Student: A lysine offers its positive charge among the aromatic side chains of this site. The target is a YhcH/YjgK/YiaL family protein from an unclassified Coraliomargarita, and the binder is a nanobody, numbered sequentially rather than by an antibody scheme.

Target: MLYGKLDTPSTYLPLLGHPIWEEALNALRQLDAGSPLGVQELRGKDMFINVHTYDTLIESDCRFEGHRDMIDVQYIIQGGEYVDWMLKSELLQDGSYQEATDFQYYKTPTRRLSTRVHLRAGYFAIFFPEDGHRPQLSDGVAPSVYKAVVKINRALLD

Starting nanobody: QVQLQESGGGLVQAGGSLRLSCAASGSFSSSYSMGWYRQAPGKQRELVAAIPRSGSARYANSVKGRFTISRDNAANTVYLQMNSLKPEDTAVYYCNVHILIRSDDQEDYWGQGTQVTVSS

The two are predicted to dock like this:
Amino acid sequence: MLYGKLDTPSTYLPLLGHPIWEEALNALRQLDAGSPLGVQELRGKDMFINVHTYDTLIESDCRFEGHRDMIDVQYIIQGGEYVDWMLKSELLQDGSYQEATDFQYYKTPTRRLSTRVHLRAGYFAIFFPEDGHRPQLSDGVAPSVYKAVVKINRALLD
Amino acid sequence: QVQLQESGGGLVQAGGSLRLSCAASGSFSSSYSMGWYRQAPGKQRELVAAIPRSGSARYANSVKGRFTISRDNAANTVYLQMNSLKPEDTAVYYCNVHILIRSDDQEDYWGQGTQVTVSS
Repeated sequence: MLYGKLDTPSTYLPLLGHPIWEEALNALRQLDAGSPLGVQELRGKDMFINVHTYDTLIESDCRFEGHRDMIDVQYIIQGGEYVDWMLKSELLQDGSYQEATDFQYYKTPTRRLSTRVHLRAGYFAIFFPEDGHRPQLSDGVAPSVYKAVVKINRALLD
Repeated sequence: QVQLQESGGGLVQAGGSLRLSCAASGSFSSSYSMGWYRQAPGKQRELVAAIPRSGSARYANSVKGRFTISRDNAANTVYLQMNSLKPEDTAVYYCNVHILIRSDDQEDYWGQGTQVTVSS
């Protein structure tokens, strides 16, 4: 998991110079409050940006999730939320893997071992296939978020 | 499925006002956002305003201070009050319902559009 601020390149130095990461970062730099909702393809199904808006949730309604093939770059345009992070290897699967959408839920841990990051305007987090994450959690300040997720097939980084 | 019925478009003089409405019907979750987009000839469709169920509205910079989005959650209806209209506001206006299926998955439903024409 990587946590960075888009306007502060020193927070994501390992990504700089790589064509795939530069394309993702540049797509985020184009976003503002007027950006349209929905999916825009960057490299077909292997790389796309998805813009969402939603009301944030209370903790009991938030679920851990993860992906097998896709990397998430989660970026806040406006508002804010908490996202909890935990290695997938430390989570128990909750139901079956959904292959068509590359999606797995995980059971809420009986003991809190997660790290909590605060995503707010201009901040992003990257969740790799080994990373479990629990997004959408209210930060007690912003009732809603305007959020972009860049999805990157990990095969593009091989 | 979600069906959207738009109304309130038309022809108006510059400086005038219009109020758009859009009623959503069908089967959808209670967690959804509503909004208005517009498309002028030869241009891409752009967000005008969006409002989640909480009522925390967002606006494109070009309409901020002139347009007000609101919603009636009981009626599943969104409104766009357009004041101080300018010729550059001339476009087809589309109602949108944005349903979050999961944190990374959504469904978007669109109305057929309503023409707004602002004459000088």

What is the evidence based on?

Tutor: Every structure and every verdict on binding is computed, not measured.

Student: Take D to F at position 104, in CDR3. The aspartate forms a salt bridge with target K151 and rests against target F103, but lies near the like-charged target E65.

Tutor: The mutant scores far below the start, and its pose is unreliable. Losing the salt bridge probably costs more than relieving the repulsion gains.

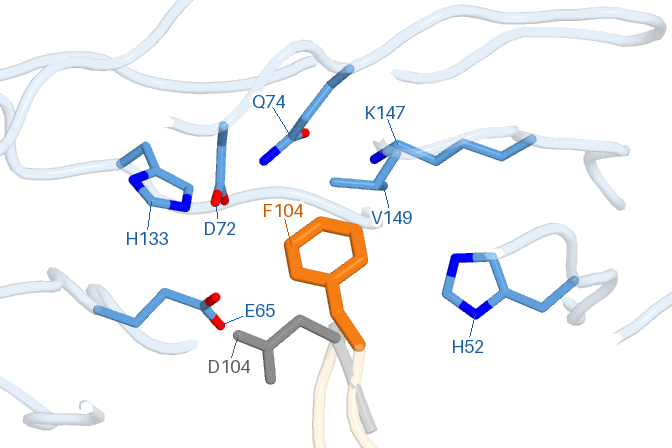
D to F at position 104 near target E65 and K147, with the old side chain gray, the new orange and target residues blue. In every panel, a dashed line is a polar contact in that particular model; a bond that most other predictions lack is treated as absent in the text.

Student: What about H to Q at position 98, L to R at 100 and S to I at 103, all in CDR3? The histidine touches target L37, the leucine target H52 and Y54, and the serine target E65 and Q136.

Tutor: Together they are predicted to diminish binding greatly. No dependable pose emerges, though charge against aromatic rings or loss of the serine's hydrogen bond to target E65 could be responsible.

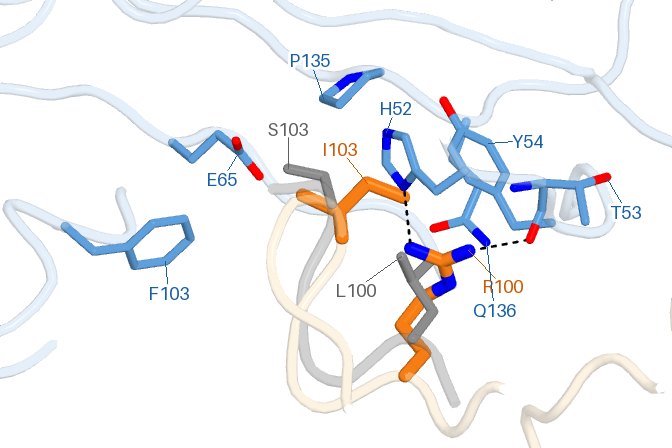
Isoleucine replacing binder S103 and arginine replacing L100, near target H52, Y54 and E65.

Student: And S to N at position 56 in CDR2, R to K at 102 and S to Q at 103? Binder S56 grazes target P143 and S144, while binder S103 has those same contacts. The arginine hydrogen-bonds to target Q98 and T101 and lies against target F103 and Y105.

Tutor: This is far inferior by the score, with no trustworthy placement. Lysine lacks arginine's flat, multiply bonding tip, which may matter, but that replacement isn't isolated.

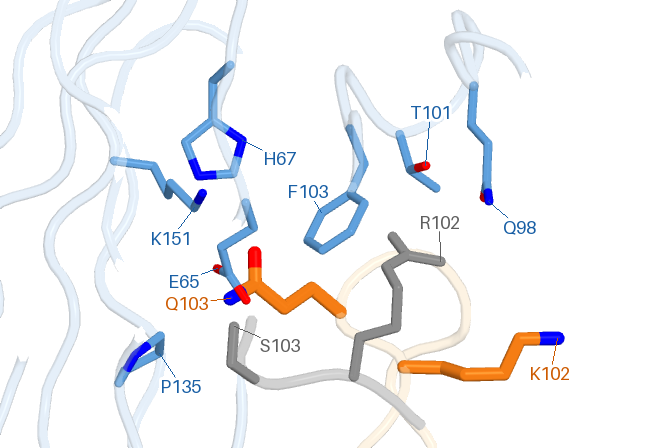
Glutamine replacing binder S103 and lysine replacing R102, laid onto the earlier pose near target E65, Q98 and T101.

Student: Suppose D to G at position 104, the salt-bridge partner, comes with D to K at 108, a CDR3 residue skimming target G38?

Tutor: That is expected to be a much weaker binder. Its pose is uncertain; glycine removes the charge and may loosen the loop.

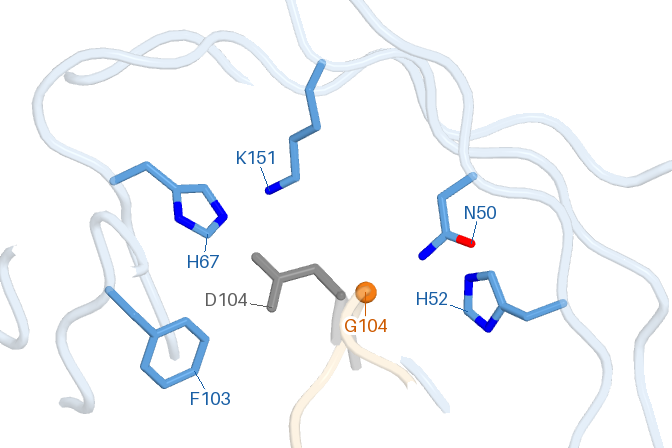
D to G at position 104, near target F103 and K151.

Student: How about D to M at position 104, with R to K at 53 in CDR2, whose backbone bonds to target D55?

Tutor: It falls far below the start. The backbone bond survives, but methionine trades the salt bridge for contact with target V149, and binder R102 loses its bond to target T101. The missing carboxylate is again the likely cause.

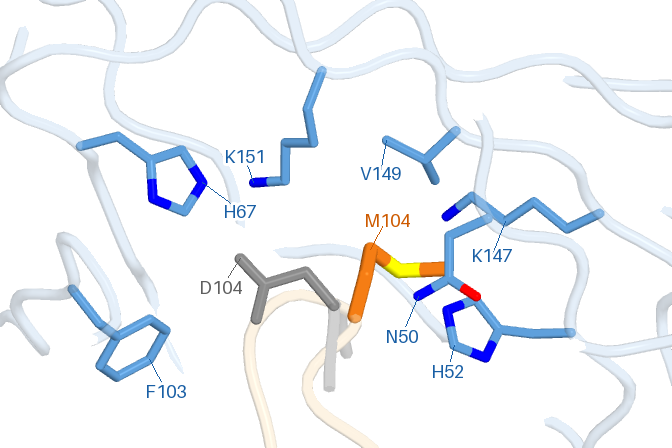
D to M at position 104, near target V149 and K151.

Student: Consider R to Y at position 58 in CDR2 and D to L at 105 in CDR3. The arginine bonds to target Q78 and touches target Y146; the aspartate only brushes target H52 and T101.

Tutor: The pair is predicted to boost binding and becomes the best design so far. Tyrosine lies against target Q78, V145 and Y146 and hydrogen-bonds along the strand from S144 to Y146. Leucine finds no lasting partner, so the ring seems the likelier contributor, though neither is tested alone.

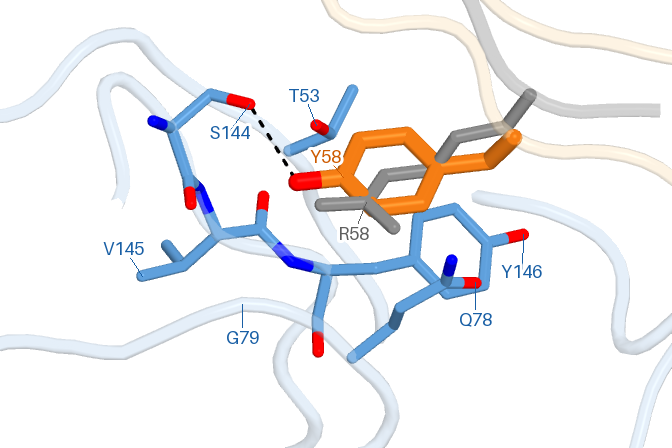
R to Y at position 58, near target Q78, S144 and Y146.

Student: What of P to T at position 52 in CDR2, where proline touches target S144?

Tutor: It scores above the best design so far and is kept. Threonine meets target Y54 and bonds to target D55, while binder S56 gains a bond to target S144. Supplying a hydrogen-bond donor, which proline lacks, apparently outweighs the backbone bonds that binder Y58 loses.

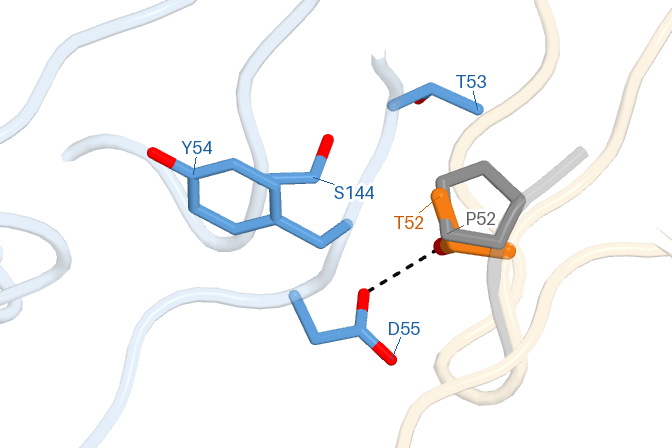
P to T at position 52, near target Y54 and D55.

Student: Then Y to N at position 59 in CDR2, with L to H at 100? The tyrosine grazes target A33 and G34; the leucine sits against target H52 and Y54.

Tutor: Predicted binding drops sharply. Asparagine grazes the same residues, and histidine bonds to target Q136 and keeps Y54 but leaves H52. This patch may prefer a nonpolar partner, which also fits the earlier arginine.

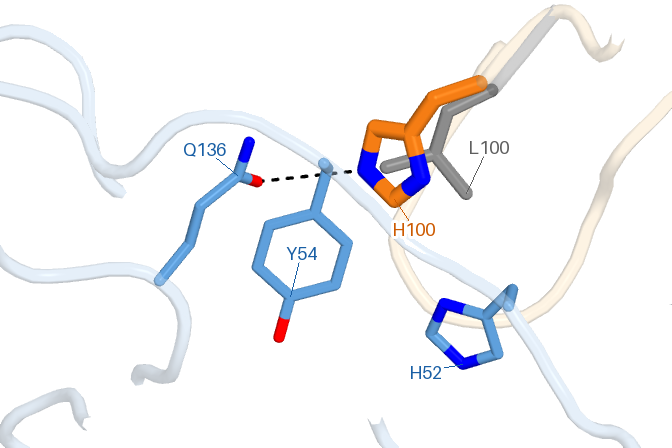
L to H at position 100, near target H52, Y54 and Q136.

Student: Now take T to N at position 52, Y to N at 59 and D to L at 104. These residues meet target Y54 and D55, A33 and G34, and N50, F103 and K151, respectively.

Tutor: By the score, this mutant is far inferior. Binder N52 bonds to target T53 instead of D55, and leucine touches target K151 without pairing with its charge. Binder S103 also releases target E65. Any of these polar losses could contribute.

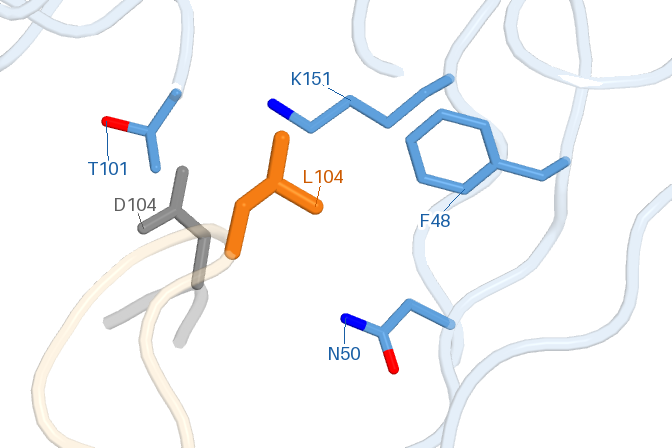
D to L at position 104 near target F48 and K151, with the old binder laid onto the new pose.

Student: And S to Y at position 29 in CDR1, with Q to A at 106 in CDR3? The serine has no regular partner; the glutamine bonds to target N50 and touches target H52.

Tutor: The score is essentially unchanged, so neither is kept. Tyrosine finds no partner either, and alanine hardly reaches target H52. A new bond from binder H98 to that histidine may compensate.

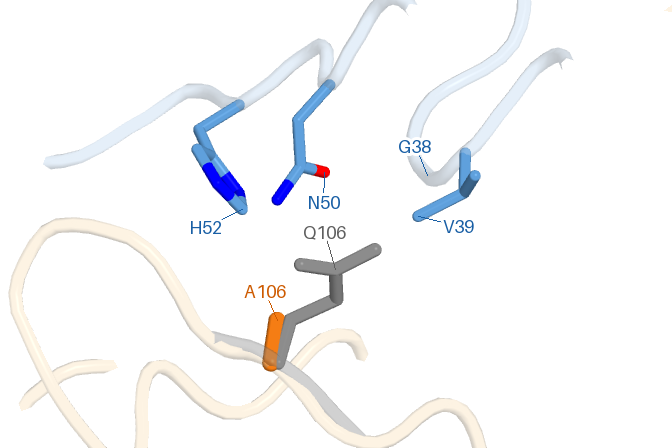
Q to A at position 106, near target N50 and H52.

Student: What about Q to G at position 106 alone, starting from those same contacts?

Tutor: A much weaker binder is expected. Glycine grazes target H52 just as alanine does, so its contacts don't explain the gap. Extra backbone flexibility might.

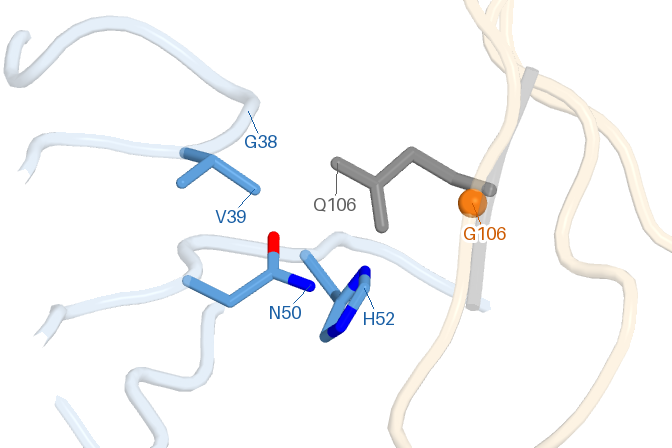
Q to G at position 106, near target N50 and H52.

Student: Consider S to N at position 31 in CDR1 and D to Q at 108. The serine skims target Y54, and the aspartate now has no consistent contact.

Tutor: This scores above the best design so far, and both carry forward. Asparagine only brushes target Y54, D55 and L57, whereas glutamine rests on target L37 and bonds to its backbone. A longer, neutral hydrogen-bond donor plausibly suits that loop, but the effects aren't separated.

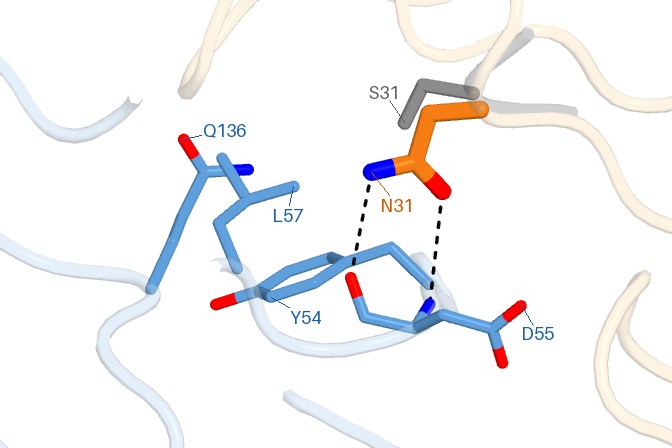
S to N at position 31, near target Y54, D55 and L57.

Student: How about S to A at position 33 in CDR1, G to L at 55 in CDR2 and H to F at 98? The serine grazes target L37 and T53, the glycine has no stable contact, and the histidine lies against target L37 and H52.

Tutor: The mutant is expected to be a stronger binder, and all three stay. Alanine skims target T53 and leucine remains unengaged. Phenylalanine keeps the histidine's partners, and its nonpolar ring may suit target L37 better, though the credit belongs to the set.

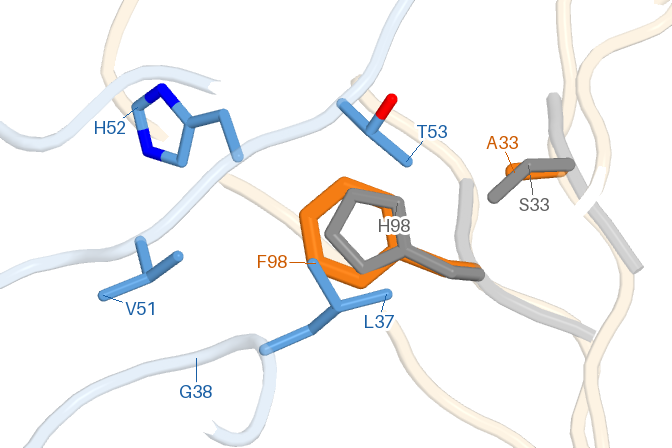
Phenylalanine replacing binder H98 and alanine replacing S33, near target L37, H52 and T53.

Student: What of Y to R at position 59, beside target A33 and G34, with F to I at 98, against target L37 and H52?

Tutor: They are predicted to diminish binding. Arginine just grazes target A33. Isoleucine keeps target L37, but both it and binder L100 lose target H52, suggesting that a ring spans this patch better.

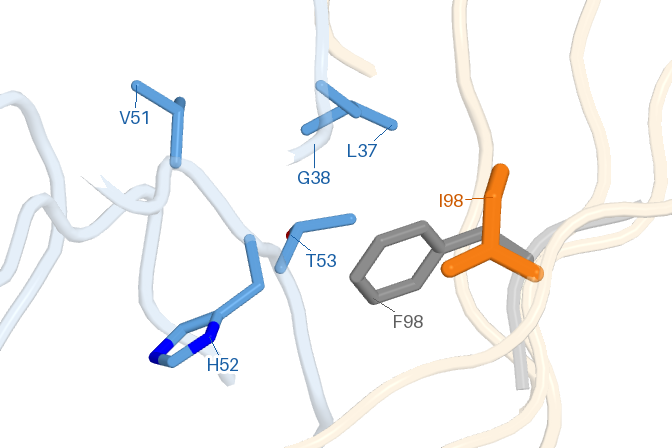
F to I at position 98, near target L37 and H52.

Student: And A to Q at position 33, Y to R at 59 again, and S to N at 103? The alanine skims target T53, and the serine bonds to target E65.

Tutor: That scores below the best design so far. Glutamine settles against target T53, while asparagine exchanges target E65 for P135 and K147. Binder R102 and D104 also lose contacts, so a larger residue between them may disturb the loop.

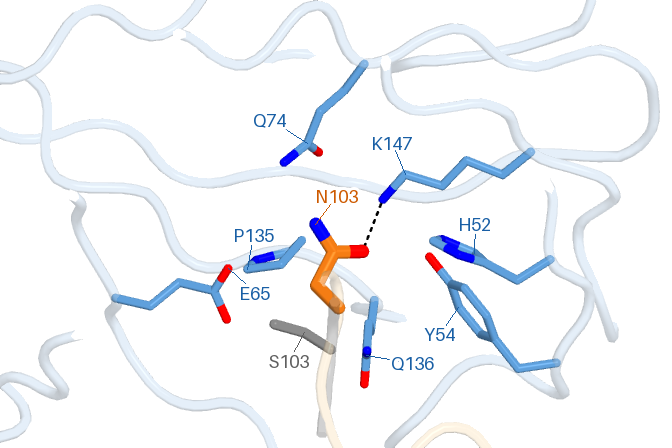
S to N at position 103, near target E65, P135 and K147.

Student: Which design comes out best overall?

Tutor: The one carrying N31, A33, T52, L55, Y58, F98, L105 and Q108. It scores far above the start, with a confidently predicted interface.

Final nanobody: QVQLQESGGGLVQAGGSLRLSCAASGSFSSNYAMGWYRQAPGKQRELVAAITRSLSAYYANSVKGRFTISRDNAANTVYLQMNSLKPEDTAVYYCNVFILIRSDLQEQYWGQGTQVTVSS

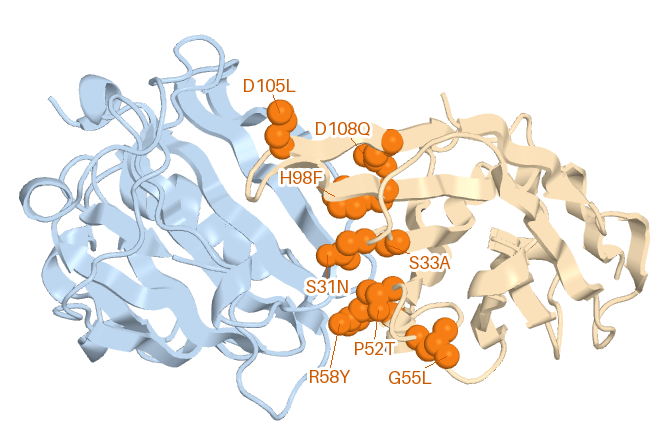
The final complex, with the target pale blue, the binder pale orange and side chains that differ from the start as orange spheres.

Student: So what does this target want from a binder?

Tutor: The predictions favor a polar stretch in CDR3: arginine at 102 for target Q98, T101, F103 and Y105, a small hydroxyl at 103 for target E65, and aspartate at 104 for target K151. Nearby, they favor phenylalanine at 98 and leucine at 100 over target L37, H52 and Y54, plus glutamine at 108 for the backbone of target L37. In CDR2, threonine at 52 suits target D55, and tyrosine at 58 suits target Q78, S144 and Y146. Binder S54 also holds target D55, while framework Y37 and L47 cover the target loop from G34 to L37.

They disfavor removing the charge at binder position 104 or putting glycine at 106. Less certainly, since these replacements come only in combinations, they disfavor polar residues at 100, larger ones at 103 and losing the ring at 98.